Sequence changes in a nanobody designed against a Roseivirga protein

The target is an N-acetyltransferase domain-containing protein from Roseivirga.

Target sequence, possibly one domain of the protein: MESRLKSDDLGGEFQVWEGEAKVAYMMFSKPFADRIIIQHTQVDQSQKGKGLGKLLFDQMIDYATKNGLLVVPRCNFTQRMFEKYPEYRGLL

Starting nanobody, numbered sequentially along the chain: QVQLVESGGGLVQVGGSLRLSCVVSGSTASLNFTGWYRQAPGKRREMVADINDEGEGNYAGSVKGRFTISRDNAKKTSYLQMNNVKPEDTGVYYCRLNQDDIYWGQGTQVTVSS

A model of the two together, with the target as the first chain:
């Protein structure tokens, strides 16, 4: 499995690939310089139970931390992950 | 290949209305993650509105209550309804699609006259 980020200065997509198939992704926008808005998280149904959602969440946390960005979770998955891992709530 | 074509721009009087369209070709995915951006002369391109997979729109504070984003997946078209326009809404409006990669249209000019 391979993690990728496709982005520009206005947003992008965290991705997990298995060969040539994108099997999970998390989409975000960056309407302001200091934050990202997490719009959607999708895990391919055949890949459920493999922790790909957590992998995407961890990629997003690392990206936001490295770039000094706050996070606005607009998707249910990301909201639940911030509830489950309160140590990251300082990014909200 | 994915292409985005904006249309519907033009001259509109203050307080007037205008509807922009963005037709997407070459995409096999839904339009659930489209957005509209604008760039005024001498300013950075800024987000105006985007729409999530549940059909919920997000809006810049400067346009909230005046603009509405929507989509027609059968026509592969995203819409931006602009109501009660103001001079500060003048600029080039761009459609953005986030699908495996990032795609932009070429833009359509909106000019608000007093």
């Amino acid at each position: 499995m391979e993690s990728r980020l496709k982005s520009d200065d206005l947003g992008g997509e965290f991705q997990v690939w298995e060969g040539e198939a994108k099997v999970a992704y998390m989409m975000f926008s960056k309407p302001f310089a200091d934050r990202i808005i997490i719009q959607h998280t999708q895990v391919d149904q055949s890949q459920k139970g493999k922790g790909l959602g957590k992998l995407l969440f961890d990629q997003m946390i690392d990206y936001a931390t490295k770039n000094g960005l706050l996070v606005v979770p607009r998707c249910n998955f990301t909201q639940r992950m911030f509830e489950k891992y309160p140590e990251y709530r300082g990014l909200l | 290949q994915v292409q985005l074509v904006e249309s519907g721009g033009g001259l509109v009087q203050v307080g007037g209305s205008l509807r922009l369209s963005c037709v997407v070709s070459g995409s096999t995915a839904s339009l659930n993650f489209t957005g509209w951006y604008r760039q005024a002369p001498g300013k950075r391109r800024e987000m105006v509105a985007d729409i999530n997979d549940e059909g919920e729109g997000n809006y810049a504070g400067s346009v909230k209550g005046r603009f509405t984003i929507s989509r027609d997946n059968a026509k592969k078209t995203s819409y931006l309804q602009m109501n009660n326009v103001k001079p500060e809404d003048t600029g080039v409006y761009y459609c953005r699609l986030n699908q495996d990669d990032i795609y932009w249209g070429q833009g359509t000019q909106v000019t608000v006259s007093s």

All structures and changes in binding are computed predictions, and none has been checked by measurement.

Trial 1 combines D50G, D100P and I102L, and predicted binding gets far worse than that of the starting design, which serves as the reference. Beforehand, binder D50 hydrogen-bonds to target Q39, and binder I102 rests against target S7 and D8. Binder D100, though near the like-charged target E13, forms a salt bridge with target K22 and a backbone hydrogen bond to target Q15. The variant cannot be placed reliably, so the loss of polar contacts is only a possible cause.

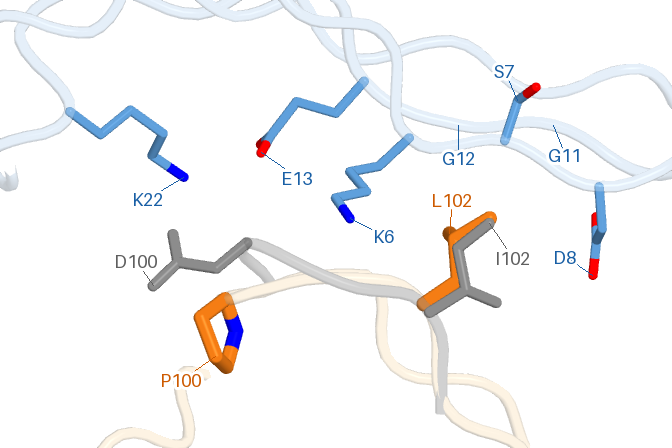
I102L and D100P, laid onto the earlier pose near target S7, D8, E13 and K22, with old side chains gray, new ones orange and target residues blue. Dashes in these pictures mark polar contacts in a single prediction; the description keeps to bonds found in a majority of the models.

Trial 2, with D53Y, E56Q and R96A, is predicted to bind far more loosely than the reference. Binder D53 and E56 contribute little contact, whereas R96 in CDR3 pairs with target D8 and hydrogen-bonds to the backbone of target G11. No dependable pose emerges. Removing that charge pair is a plausible cause, but it is not isolated.

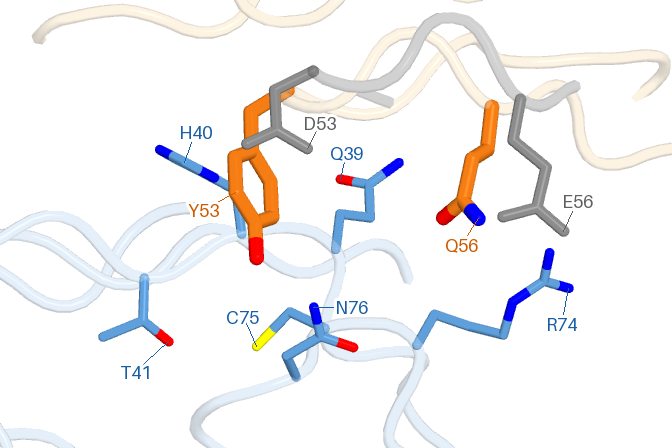
D53Y and E56Q, laid onto the earlier pose near target Q39, H40 and R74.

Trial 3 makes N58I, and predicted affinity is essentially unaltered. This CDR2 position goes from no lasting contact to grazing target Q39 and R74, while binder W104 loses its hydrogen bond to target D8. The swap is not kept.

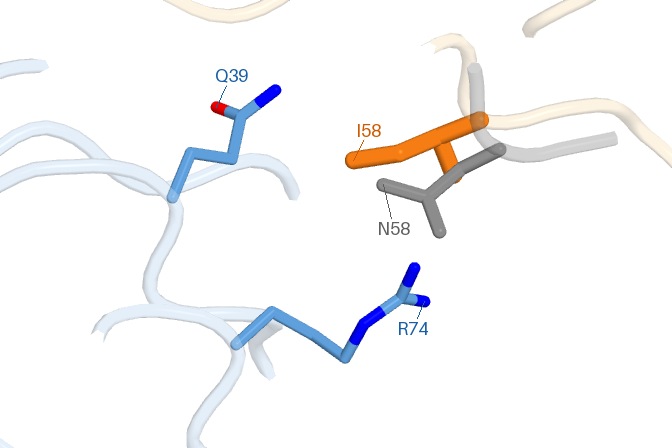
N58I beside target Q39 and R74.

In trial 4, with I102L alone, modelled binding gets better. The CDR3 leucine still lies against target S7 and D8 and also reaches K6, suggesting that its branching fits this strand better. Hydrogen bonds also appear from binder D53 to target Y25 and from the binder N98 backbone to target K22. This design becomes the reference.

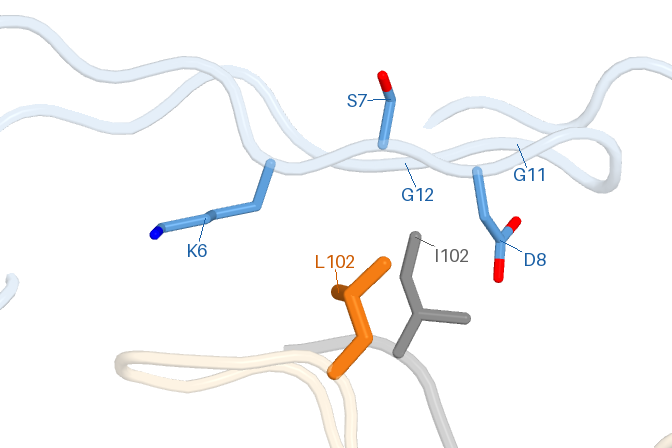
I102L beside target K6, S7 and D8.

Trial 5 carries F33V, E56V and Q99S and is expected to bind much more loosely than the reference. Binder F33 in CDR1 sits against target Y25, M27 and H40, binder E56 skims H40, and the binder Q99 backbone bonds to target Q15. Without a trustworthy model of the variant, the contacts cannot explain the loss.

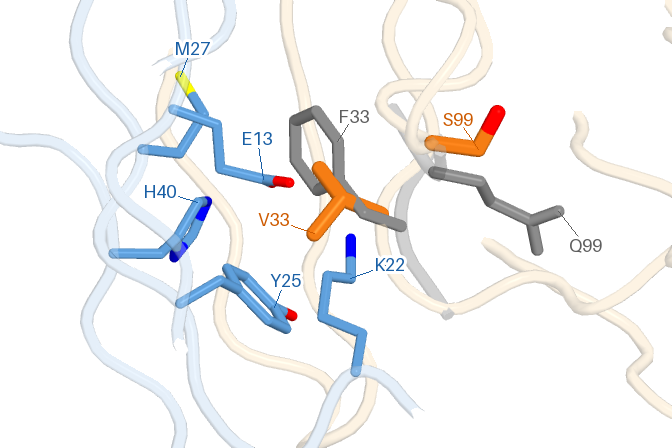
F33V and Q99S, laid onto the earlier pose near target K22, Y25, M27 and H40.

Trial 6 makes N58F, and predicted affinity is compromised. In the current reference, binder N58 hydrogen-bonds to target H40 and the Q39 backbone. Phenylalanine instead meets target P31, F32, I37 and R74 in a shifted pose. Contacts form elsewhere, but they apparently do not offset the lost bonds, which include binder D50 to target H40 and binder D53 to target Y25.

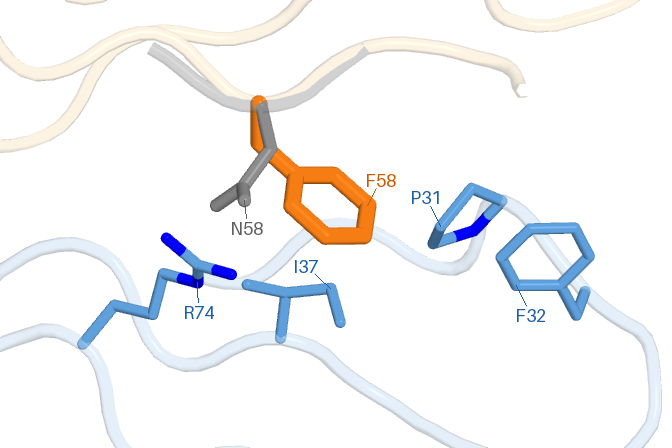
N58F near target P31, F32, I37 and R74, with the old binder laid onto the new pose.

When it comes to E54L in trial 7, computed binding gets far worse. Binder E54 in CDR2 lies against target Q42 and hydrogen-bonds to it, and the variant has no reliable pose. A hydrophobic side chain may suit this polar spot poorly.

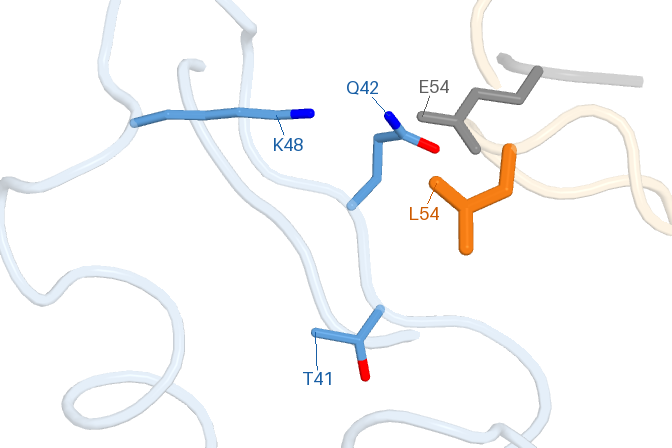
E54L, laid onto the earlier pose near target T41, Q42 and K48.

Trial 8, with N32P, I51L and D53M, is predicted to be a far looser binder than the reference. Binder N32 and I51 only brush the target, while D53 contacts target Y25 and Q42 and hydrogen-bonds to Y25. The variant's placement is uncertain. Lost polarity or a loop constrained by proline could each contribute.

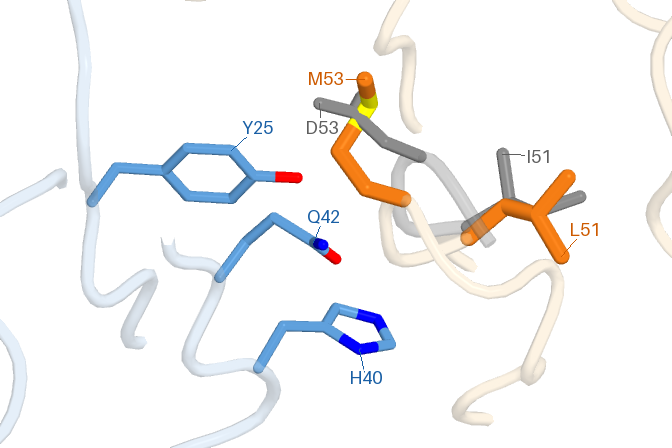
D53M and I51L, laid onto the earlier pose near target Y25, H40 and Q42.

Trial 9 makes E56V, and predicted affinity is improved. Both side chains at this CDR2 position merely graze target H40, so direct contact does not explain the gain. Elsewhere, the binder Q99 backbone gains a hydrogen bond to target K22, and binder E54 loses its bond to target Q42. E56V joins I102L in the reference.

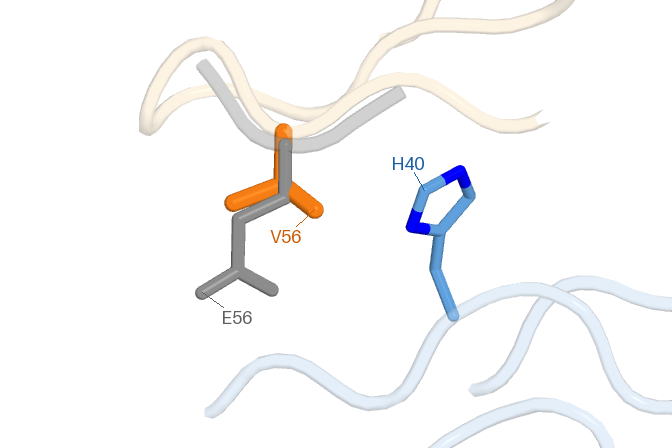
E56V beside target H40.

With L31S, D53E and N58F in trial 10, modelled binding gets far worse. Binder L31 in CDR1 rests on target V23 and Y25, but the serine finds no steady partner. Binder position 53 trades a faint contact with target Y25 for one with H40, and position 58 exchanges hydrogen bonds to target Q39 and H40 for packing against R74. Binder D100 gains a salt bridge to target K22, but framework R44 loses its hold on target D9, L10 and K30.

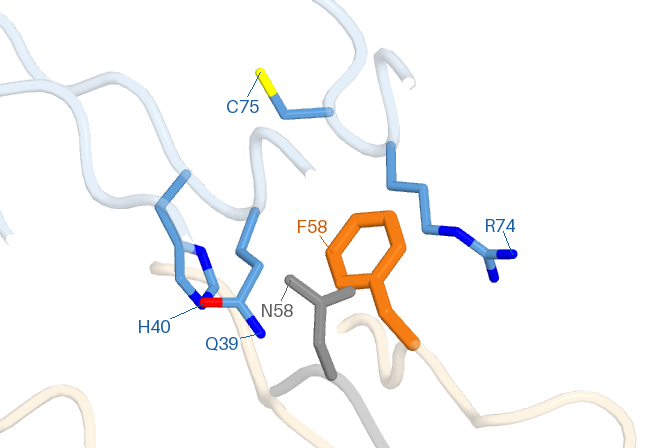
N58F beside target Q39, H40 and R74.

Trial 11 brings T28V, L31S and Q99S and is expected to bind more tightly than the reference, which it replaces. Here binder S31 gives up target V23, stays against Y25 and hydrogen-bonds to K22 and D44. Binder S99 keeps the backbone bonds to target Q15 and K22, position 28 still makes no lasting contact, and binder D50 and N58 lose their bonds to target Q39. The small, polar S31 may let CDR1 settle closer, although no swap can be credited separately.

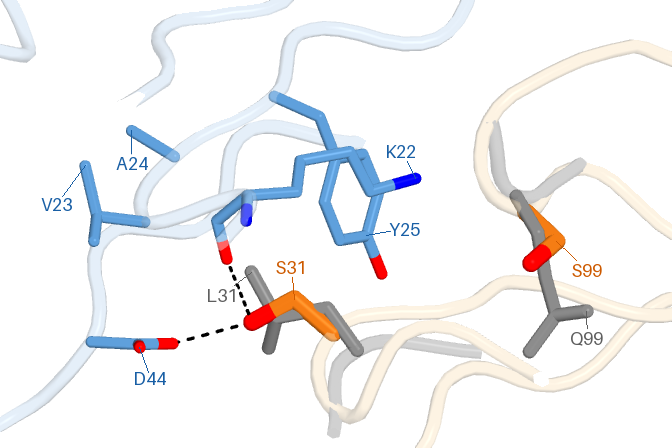
L31S and Q99S with target K22, V23, Y25 and D44.

Trial 12 makes L102Y, and predicted affinity is severely compromised. The leucine fits against target K6, S7 and G12, whereas tyrosine meets K6 and D8 in a different pose. The ring is probably too bulky for the original arrangement.

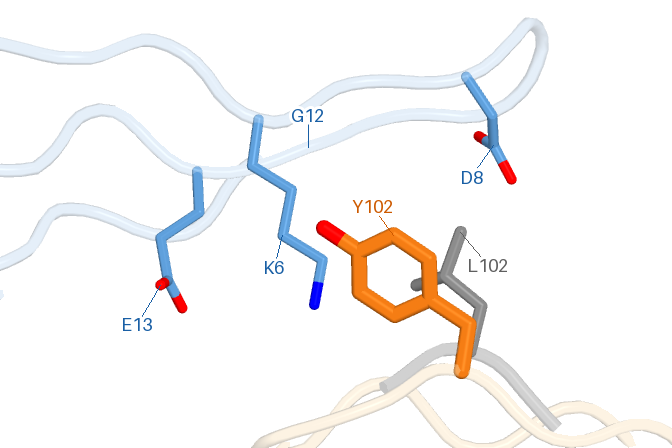
L102Y near target K6, D8 and G12, with the old binder laid onto the new pose.

As for F33E in trial 13, computed binding stays about where it was. Glutamate preserves the packing against target Y25, M27 and H40 and adds hydrogen bonds to Y25 and H40, so an aromatic ring seems dispensable. Bonds lost by binder S31 and N98 may cancel the gains. The reference is unchanged.

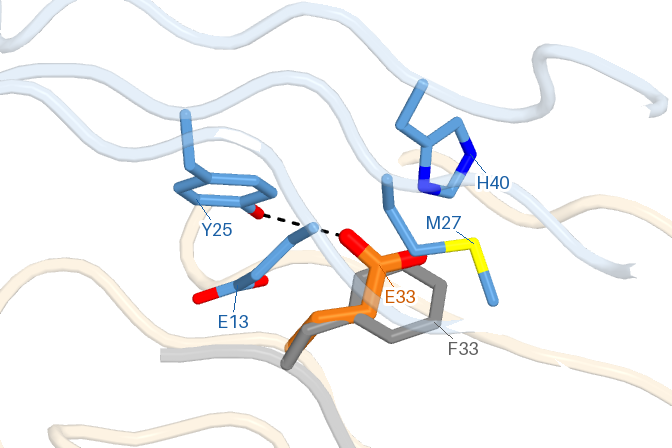
F33E beside target Y25, M27 and H40.

Trial 14, with S31A, D50E and S99G, is predicted to bind far more loosely than the reference. Binder A31 loses the serine's contacts with target K22, Y25 and D44. Binder E50 leans on target Q39 instead of bonding to H40, and binder G99 keeps its backbone bond to target Q15 but not K22. Binder F33 also leaves target Y25 and M27, and new contacts from binder S30 apparently cannot compensate.

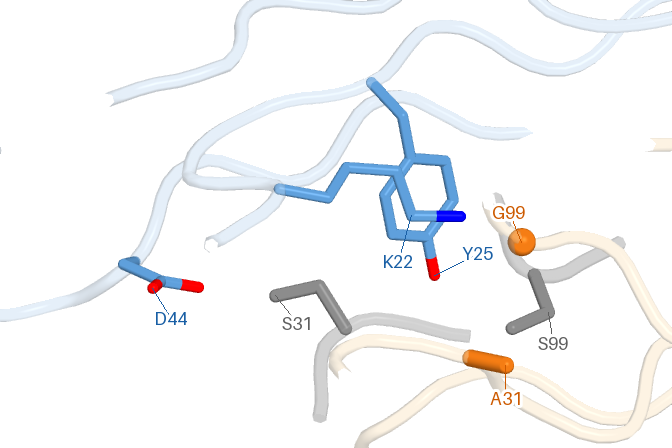
S99G and S31A with target K22, Y25 and D44.

Trial 15 combines D50N, E54I and L102Y, and predicted affinity is heavily compromised. The original residues engage target H40, Q42 and the patch around K6, respectively, and no credible pose results. Trials 7 and 12 cast suspicion on the latter two swaps without clearing D50N.

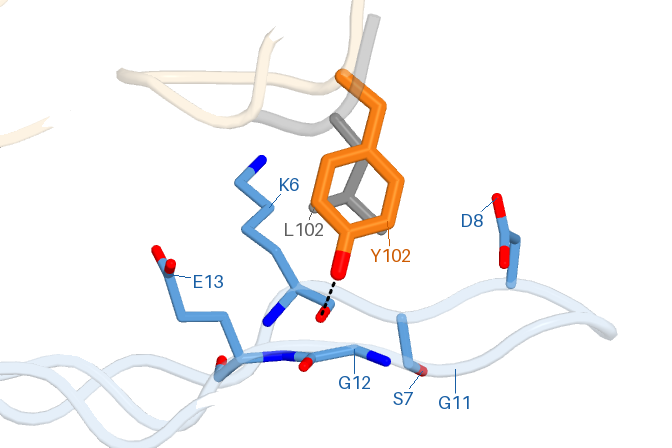
L102Y near target K6, S7, D8 and G12.

With E54H, R96H and S99E in trial 16, modelled binding gets far worse. The original residues contact target Q42, D8 and the Q15 and K22 pair, respectively, and the variant cannot be positioned with confidence. A shorter, mostly neutral histidine is unlikely to preserve the salt bridge to target D8, though the other swaps may also matter.

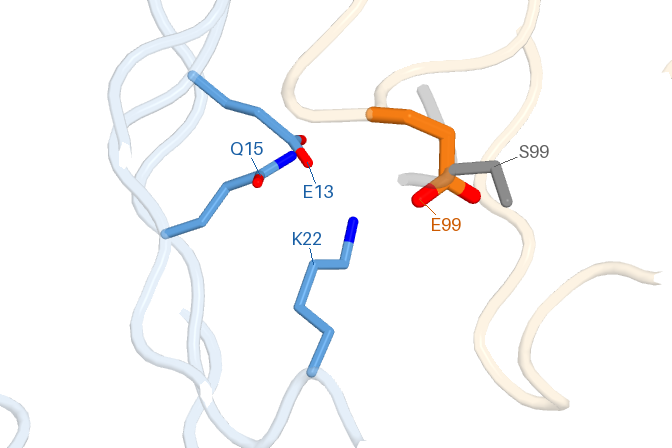
S99E, laid onto the earlier pose near target E13, Q15 and K22.

Trial 17 carries F33V, D53E and N58F and is predicted to bind far more tightly than the reference, which it replaces. Binder V33 retains contact with target Y25, M27 and H40, and binder E53 hydrogen-bonds to target Y25 instead of Q42. Binder F58 lies against target Q39 and R74, where asparagine only skimmed Q39 and H40. Binder D50 regains its bond to target Q39, while binder S31 loses its bond to target D44. Each swap appeared earlier in a poorer design, so their value probably depends on one another or on the swaps already kept.

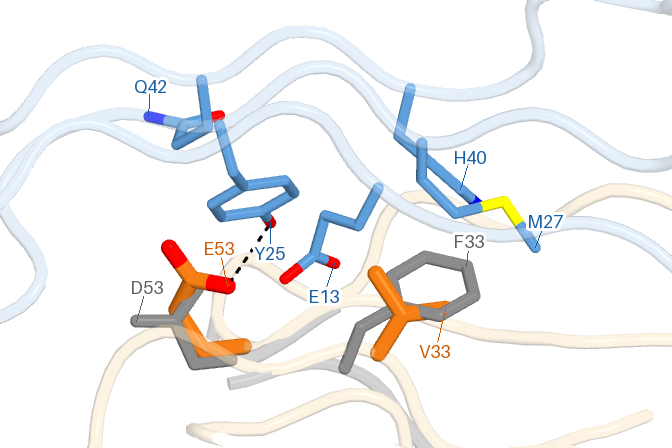
F33V and D53E with target Y25, M27, H40 and Q42.

The best design overall carries T28V, L31S, F33V, D53E, E56V, N58F, Q99S and I102L. Its interface is modelled with confidence, and its predicted binding is far better than at the start.

Final sequence: QVQLVESGGGLVQVGGSLRLSCVVSGSVASSNVTGWYRQAPGKRREMVADINEEGVGFYAGSVKGRFTISRDNAKKTSYLQMNNVKPEDTGVYYCRLNSDDLYWGQGTQVTVSS

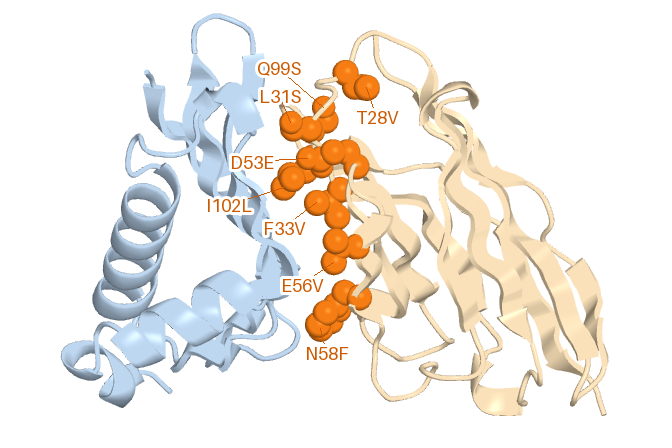
The whole final complex, with the target pale blue, the binder pale orange and side chains that differ from the start as orange spheres.

The predictions favor a binder that covers the target's strands with both polar contacts and close packing. In CDR3, they favor a positive R96 opposite target D8, an aliphatic L102 against target K6 to D8 and G12, and backbone bonds from position 99 to target Q15 and K22, with binder D100 against target W17. Framework Y37, R45 and W104 supply large side chains around target L10, and framework R44 bonds to the target backbone.

Around target Y25, M27, Q39 and H40, the favored binder set is a small polar S31, a compact V33, hydrogen-bonding D50, N52 and E53, a valine at 56, and an aromatic F58 reaching target R74. The predictions argue against tyrosine at binder position 102, leucine at 54 and N58F introduced alone. Replacing binder D50 or R96 also looks unfavorable, although that evidence comes only from combined swaps.